Engineer: What surface of the target does the binder cover?

Analyst: Several strands and their neighbouring loops, with both hydrophobic and charged side chains, on a DUF3168 domain-containing protein from Proteiniclasticum. The structures are computed, and each effect comes from a model's rating of the predicted interface, not from measurement.

Engineer: Here is the target: MTIDKFHEWISAALPGTWDIGSLKTGEQRLALYPGRSFINPKGIGQETSYRGHAIRILVHWNKNVLEGQIKAQETYNYIRSATGAIDSKRIIKVDMRDQEAIFMGADDSGVFEFVIDCEIIMER

And the starting design, a 63-residue minibinder: SFEGLSPAEQETKGRAIYRTERRPILDAYLAGEDRERLIAEFQALQRAYRRFMERVREEAARQ

Predicted complex (target, then binder):
Amino acid sequence: MTIDKFHEWISAALPGTWDIGSLKTGEQRLALYPGRSFINPKGIGQETSYRGHAIRILVHWNKNVLEGQIKAQETYNYIRSATGAIDSKRIIKVDMRDQEAIFMGADDSGVFEFVIDCEIIMER
Amino acid sequence: SFEGLSPAEQETKGRAIYRTERRPILDAYLAGEDRERLIAEFQALQRAYRRFMERVREEAARQ
């Protein structure tokens, strides 16, 4: 699963303007970044191994911290509860690095931001 | 410096400083740098900012 397939999957389910690898200007934006694995990356060259996909999300919402928190938690909960498949590969489990989206304060324009770190364990 | 500023001016300046100092930490975090250190730096900055704002608002309420 590539980050563009994750983008396709999540943007179909969750409203907002989703970007990859950068945050563009404006409110109600979410940005996807490659994360760092925090789950044991078992035998990555072994044919029986699953593959972990670490994803980092910046939720850049609006100037209302409660609306931002609601959006960030909705995004967090959707990913945490994900089942089925992405890019035709079965989701084995989803691990969230934190117990909730992490509040990161407001940017220069007063837009509140949150981050989510997750790792999606999938079939090869 | 906050010397000679009204409570409202102190809030505005403090907020601007916080937002300026915050940005490089967030950018480094999103670039995948040392997560533990950067989260701790975020938390320390947020605590300092919150304490500053509480102090300014308490002083304004006494006036």

That is our baseline. Are Tyr29Leu and Glu33Asp together bad news for predicted binding?

Analyst: Yes, it suffers. These substitutions shrink a side chain in the binder's first helix and shorten an acid in its loop. Neither design docks convincingly, so contacts cannot explain the decline.

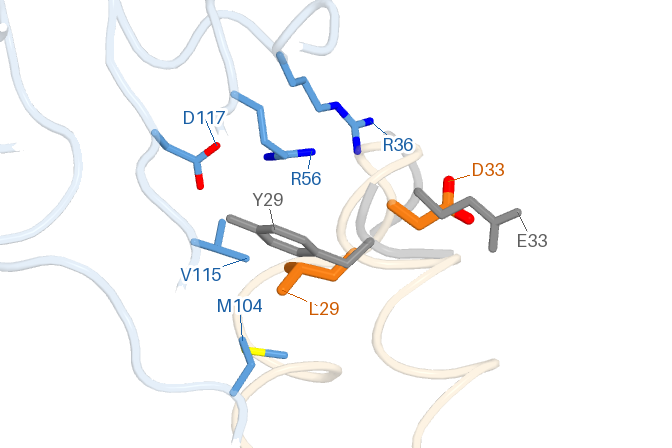
Tyr29Leu and Glu33Asp with the target's Arg56, Met104 and Asp117, showing old side chains in gray, new ones in orange and target residues in blue. Throughout, dashed lines are the polar contacts of just the one model drawn; the text counts only contacts that most of the models share.

Engineer: Claim: the Phe42Ile candidate and the baseline are predicted to bind about equally. True or false?

Analyst: False; the candidate is predicted to bind far better. The binder now docks, with Ile42 in its second helix resting against the target's Met104. A compact, branched hydrophobic group probably fits where the phenyl ring is too bulky. This becomes the baseline.

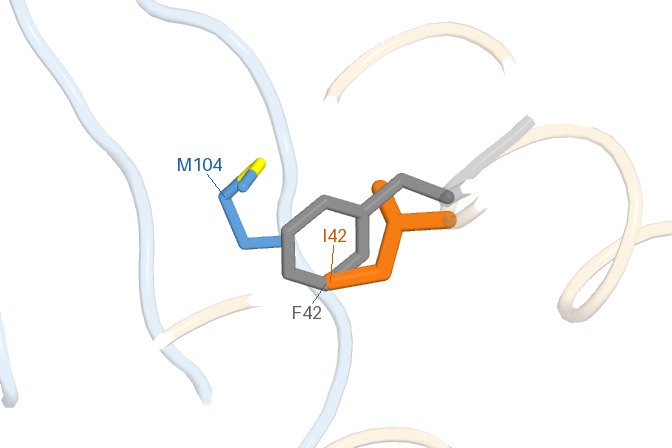
Phe42Ile with the target's Met104.

Engineer: Is a candidate with Leu26Pro and Tyr29Arg expected to bind worse?

Analyst: Yes, far worse, with no reliable docking. In the baseline, Leu26 only grazes the target, while Tyr29 lies against the target's Arg56, Met104 and Val115 and hydrogen-bonds to its Asp117. Proline may distort the first helix, and arginine gives up the aromatic ring, so either could be responsible.

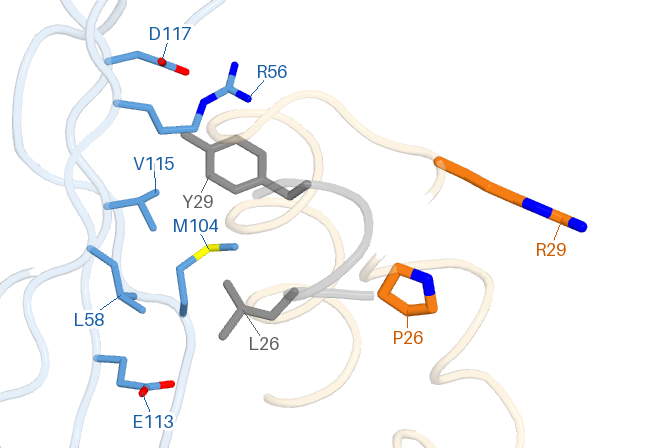
Tyr29Arg and Leu26Pro, laid onto the earlier design's pose, with the target's Arg56, Met104 and Asp117.

Engineer: Is predicted binding preserved with Tyr29Met and Ile42Phe?

Analyst: No, it is greatly reduced, and the docking becomes uncertain. Methionine lacks the hydroxyl that tyrosine offers the target's Asp117. But phenylalanine also returns to position 42, as in the poorly docked starting design, so methionine's share is unknown.

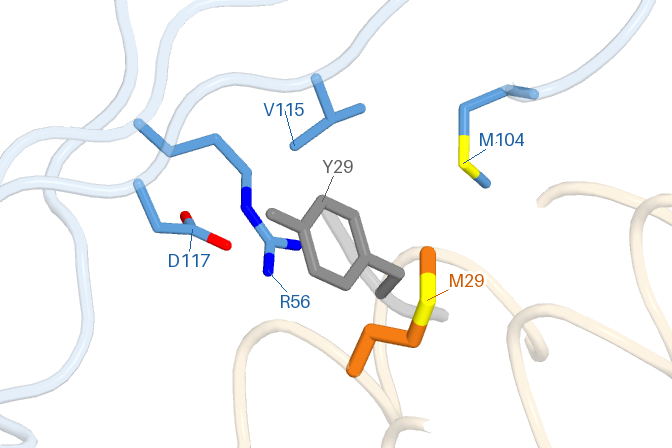
Tyr29Met with the target's Arg56, Met104, Val115 and Asp117.

Engineer: What does Glu36Arg do to predicted affinity?

Analyst: It lowers it. Glu36, in the binder's second helix, forms a salt bridge with the target's Arg97, whereas arginine finds no lasting partner. Swapping attraction for like charges is the likely cost, even though the binder's Ile39 gains contact with the target's Met104.

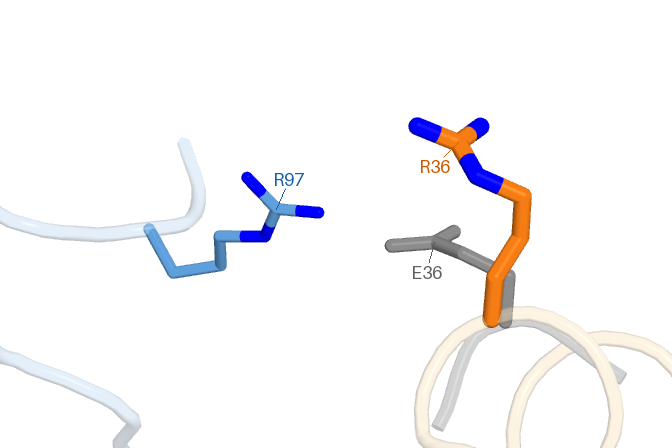
Glu36Arg with the target's Arg97.

Engineer: Is Arg22Gln bad news for modelled binding?

Analyst: Yes, it suffers badly. From the first helix, Arg22 hydrogen-bonds to the target's backbone at Met104 and Ala106 and forms a salt bridge with its Glu113. Shorter, neutral glutamine presumably cannot do both jobs, and the candidate has no dependable placement.

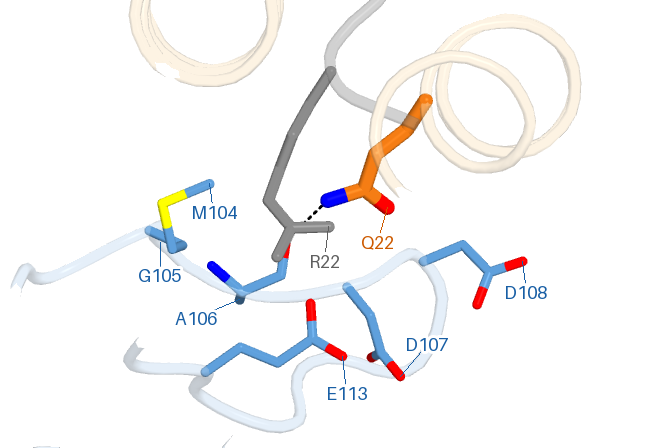
Arg22Gln with the target's Met104, Ala106 and Glu113.

Engineer: Suppose I claim that Arg19Asn plus Arg50Gln leaves predicted binding about the same. True or false?

Analyst: False; it is far better. Arg19, in the first helix, hydrogen-bonds to the target's backbone at Asp107 and Asp108, while asparagine simply rests against Asp108. Position 50, in the second helix, makes no sustained contact either way. Elsewhere, the binder's Tyr18 and Gln43 gain hydrogen bonds to the target's backbone at Ala106 and Phe103, respectively. The helices may seat better, though neither substitution can be credited alone. Both enter the baseline.

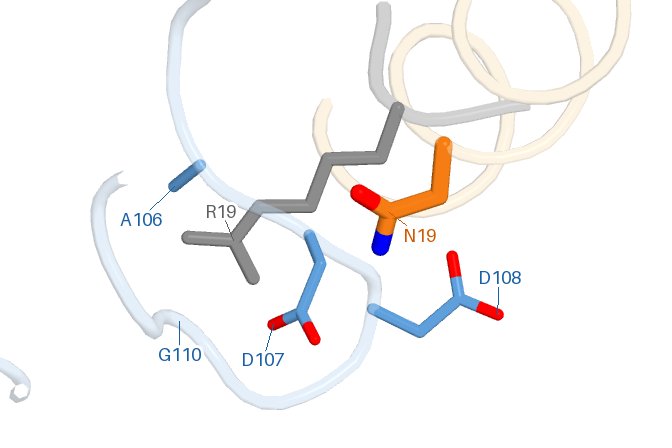
Arg19Asn with the target's Ala106, Asp107 and Asp108.

Engineer: Is the Gln46Tyr candidate predicted to bind worse?

Analyst: No, better. Gln46, in the second helix, touches only the target's Phe103, but tyrosine also reaches its Gly105 and Phe112. A broad ring plausibly suits two aromatic neighbours and the space left by glycine. The binder's Tyr18 also settles against the target's Ala106. Tyr46 is carried forward.

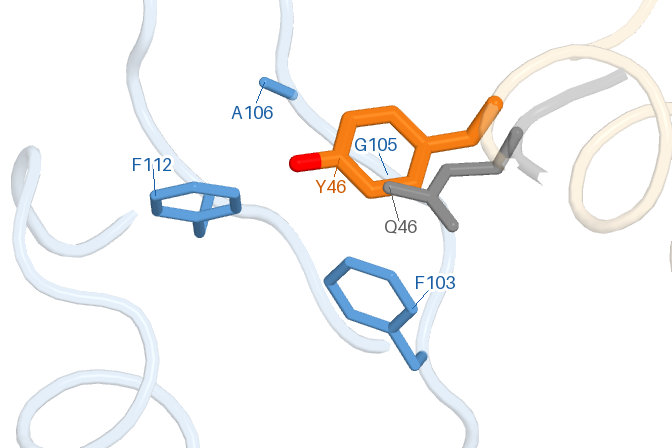
Gln46Tyr with the target's Phe103, Gly105 and Phe112.

Engineer: Does modelled binding hold up with Tyr18Ser and Arg35Trp?

Analyst: No, it falls steeply, and no credible docking remains. Serine is probably too short to copy Tyr18's contacts with the target's Ala106. Tryptophan cannot form the salt bridges that Arg35, in the second helix, makes with the target's Asp98 and Asp117. Either loss could matter.

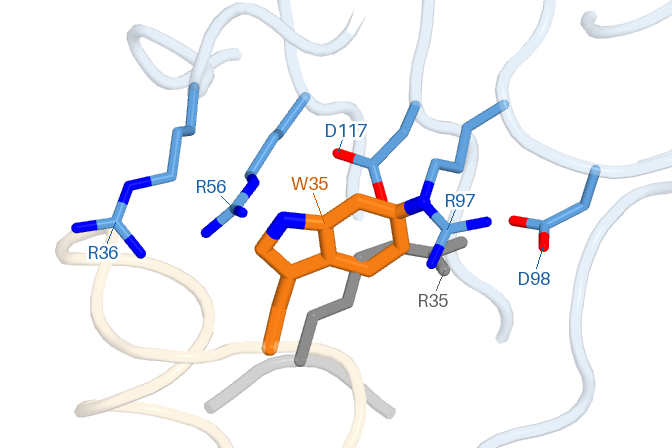
Arg35Trp with the target's Arg56, Arg97, Asp98 and Asp117.

Engineer: What do Arg22Ala and Ala31Gln do to expected affinity?

Analyst: They lower it sharply. Alanine gives up all of Arg22's contacts, and a new salt bridge from the binder's Arg23 to the target's Glu113 does not rescue the candidate. Ala31, also in the first helix, loses only a faint contact with the target's Arg36. Given Arg22Gln, I suspect position 22, though this pair cannot establish that.

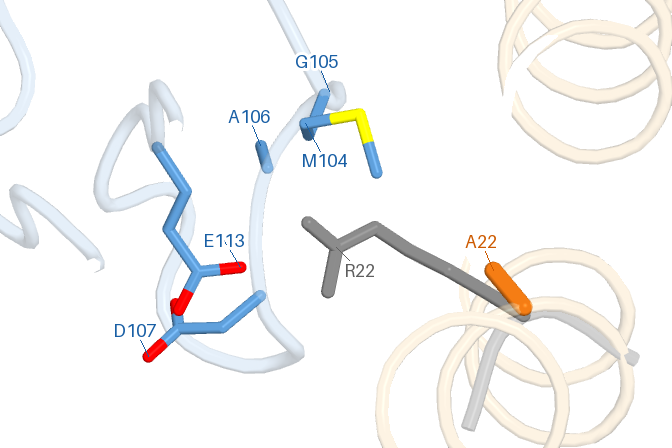
Arg22Ala with the target's Met104, Ala106 and Glu113.

Engineer: Is Tyr29Asp bad news for predicted binding?

Analyst: Yes, very bad, and the binder no longer docks reliably. Tyr29 hydrogen-bonds to the target's Arg56 and Asp117 while covering its Met104 and Val115. Aspartate offers little hydrophobic surface and brings a negative charge toward Asp117. Tyrosine's combination of ring and hydroxyl, missing from every replacement so far, seems to be what suits this spot.

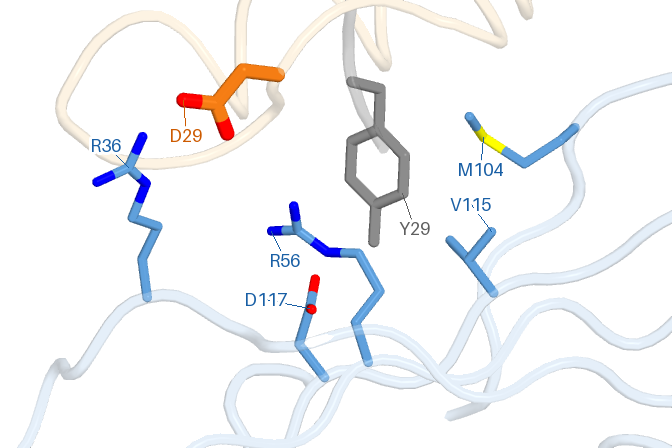
Tyr29Asp, laid onto the earlier design's pose, with the target's Arg56, Met104, Val115 and Asp117.

Engineer: True or false: the Gln43His candidate and the baseline have about equal predicted affinity?

Analyst: False; the candidate's is far lower. Histidine keeps the hydrogen bond from the second helix to the target's Phe103 backbone, so that bond does not explain the drop. Farther away, the binder's Tyr29 loses a hydrogen bond to the target's Arg56, and its Glu36 loses the salt bridge to the target's Arg97. The rigid ring may nudge the binder out of position.

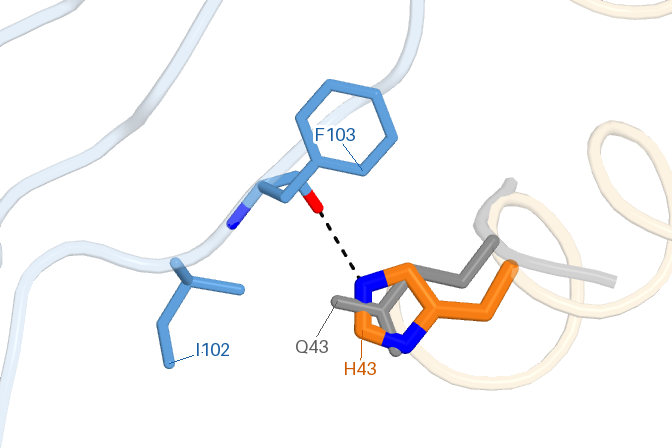
Gln43His with the target's Ile102 and Phe103.

Engineer: Should we expect worse binding with Leu26Ile and Gln43Val?

Analyst: Yes, the prediction is far worse. Either residue at 26 just brushes the target's Met104 and Glu113. Valine cannot make Gln43's hydrogen bond and hardly reaches the target's Phe103, while the binder's Tyr46 loses the target's Phe112. The contacts point toward position 43, but isoleucine may contribute.

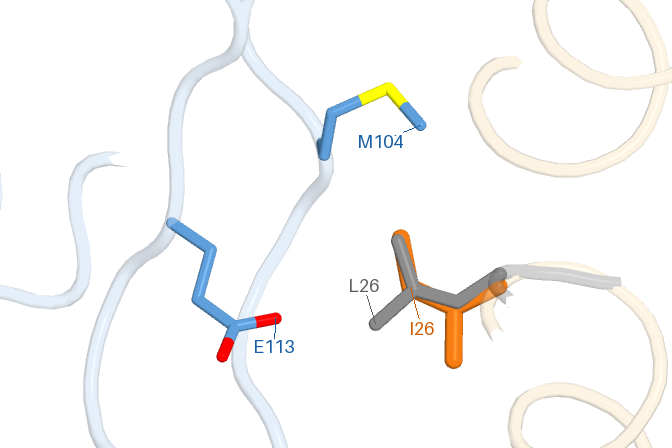
Leu26Ile with the target's Met104 and Glu113.

Engineer: Is predicted binding preserved with Leu30Gln and Gln43Leu?

Analyst: No, it is much reduced, and the binder shifts. Leu30, in the first helix, lies against the target's Tyr33 and Leu58, but Gln30 ends up by its Ala106 and Asp108. Leu43 meets the target's Ile102 and Val115 instead of bonding to Phe103, and the binder's Tyr18 and Arg22 lose contacts with Ala106. Exchanging polar and hydrophobic character at both positions apparently unsettles the fit.

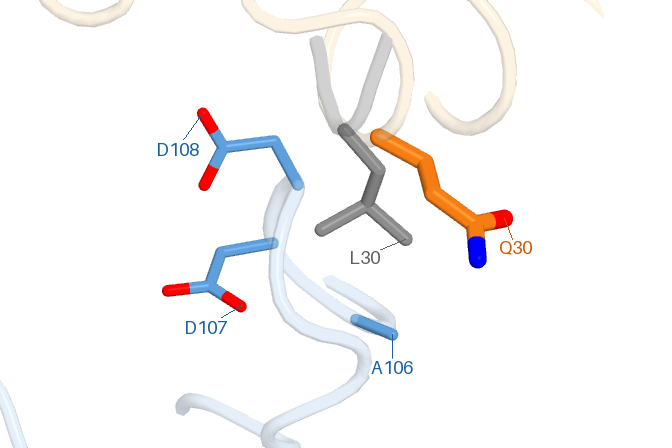
Leu30Gln with the target's Ala106, Asp107 and Asp108, the old binder laid onto the new pose.

Engineer: What does Arg35Phe do to computed affinity?

Analyst: It lowers it greatly. Phenylalanine touches the target's Arg97 and Asp117 but forfeits the salt bridges to Asp98 and Asp117. The binder's Gly32 also loses its backbone hydrogen bond to the target's Arg36. Although Arg35 sits near the target's positive Arg56 and Arg97, pairing with the two acids appears to outweigh that repulsion.

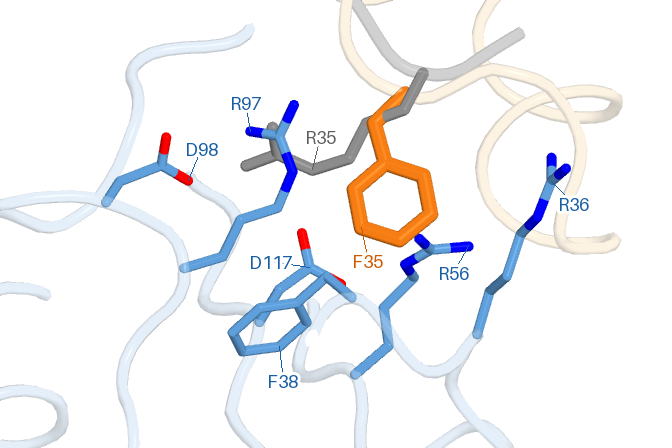
Arg35Phe with the target's Arg56, Arg97, Asp98 and Asp117.

Engineer: Is Gln43Asp bad news for modelled binding?

Analyst: Yes, it suffers heavily. Aspartate is shorter, lacks the amide's hydrogen-bond donor and keeps no regular contact with the target. The binder's Ile39 also leaves the target's Met104. Taken with histidine, this suggests that glutamine's length and flexibility matter along with its bond to Phe103.

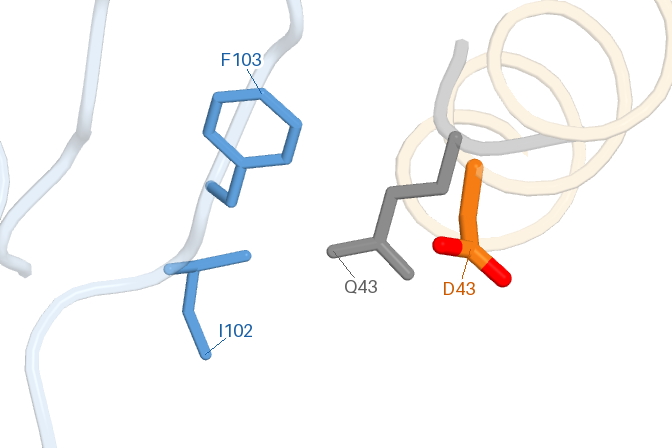
Gln43Asp with the target's Ile102 and Phe103.

Engineer: Claim: Leu30Ala leaves predicted binding about where it is. True or false?

Analyst: False; it is worse. Alanine still touches the target's Tyr33 but no longer reaches its Leu58. The binder's Arg15 and Tyr18 gain contacts with the target's Asp108, while its Arg22 loses both hydrogen bonds to the target's backbone. Leucine's bulk may help position the whole first helix.

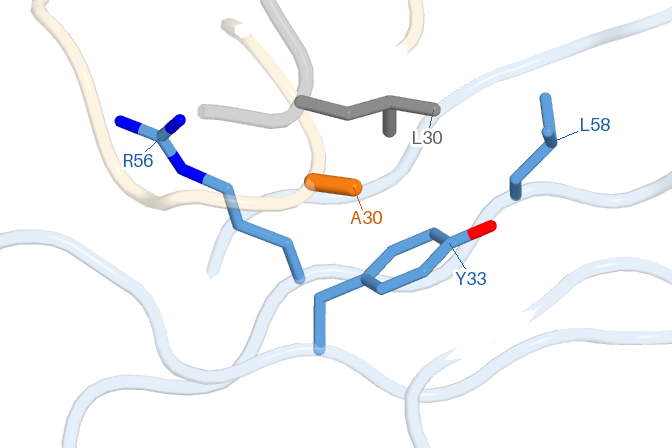
Leu30Ala with the target's Tyr33, Arg56 and Leu58.

Engineer: Is Leu30Gln on its own predicted to bind worse?

Analyst: Yes, worse, though without the large drop seen alongside Gln43Leu. Glutamine leaves the target's Tyr33 and Leu58 and only skims its Arg56, while the binder's Tyr29 and Gly32 lose their backbone hydrogen bonds. This patch seems to need hydrophobic character as well as size.

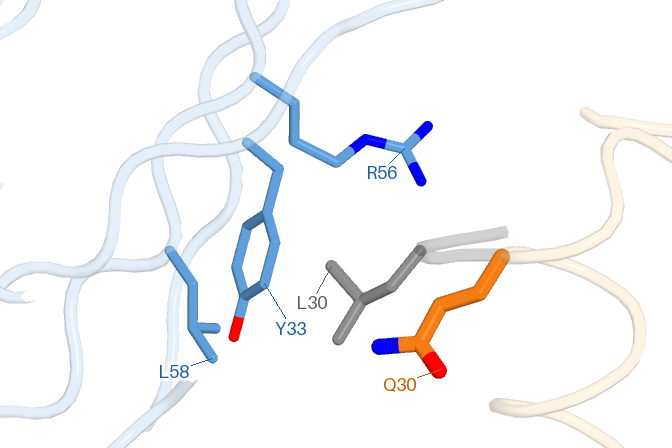
Leu30Gln with the target's Tyr33, Arg56 and Leu58.

Engineer: Which design comes out best overall?

Analyst: The one carrying Arg19Asn, Phe42Ile, Gln46Tyr and Arg50Gln. It has a confidently modelled interface and is predicted to bind far better than the starting design.

Its sequence is: SFEGLSPAEQETKGRAIYNTERRPILDAYLAGEDRERLIAEIQALYRAYQRFMERVREEAARQ

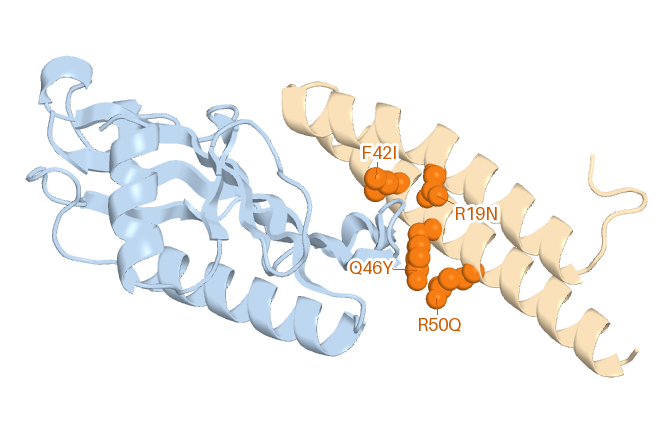
The whole final complex, with the target pale blue, the binder pale orange and side chains that differ from the start as orange spheres.

Engineer: So what does this target want from a binder?

Analyst: The predictions favor hydrophobic side chains sized to the strands: compact Ile42 on the target's Met104 with Ile39 alongside, Leu30 on its Tyr33 and Leu58, and aromatic Tyr46 by its Phe103 and Phe112. Tyr29 supplies both a ring and a hydroxyl around the target's Arg56 and Asp117.

They also favor precise polar partners. Arg22 ties the target's backbone to its Glu113, Arg35 pairs with its Asp98 and Asp117, and acidic Glu36 meets its Arg97. Gln43 and Tyr18 bond to the target's backbone, although Tyr18 is never tested alone, and Asn19 and Gln50 are supported only as a pair.

The predictions argue against phenylalanine at 42, removing the positive charge at 22 or 35, reversing the charge at 36, a small or polar residue at 30, and giving up Tyr29 or Gln43.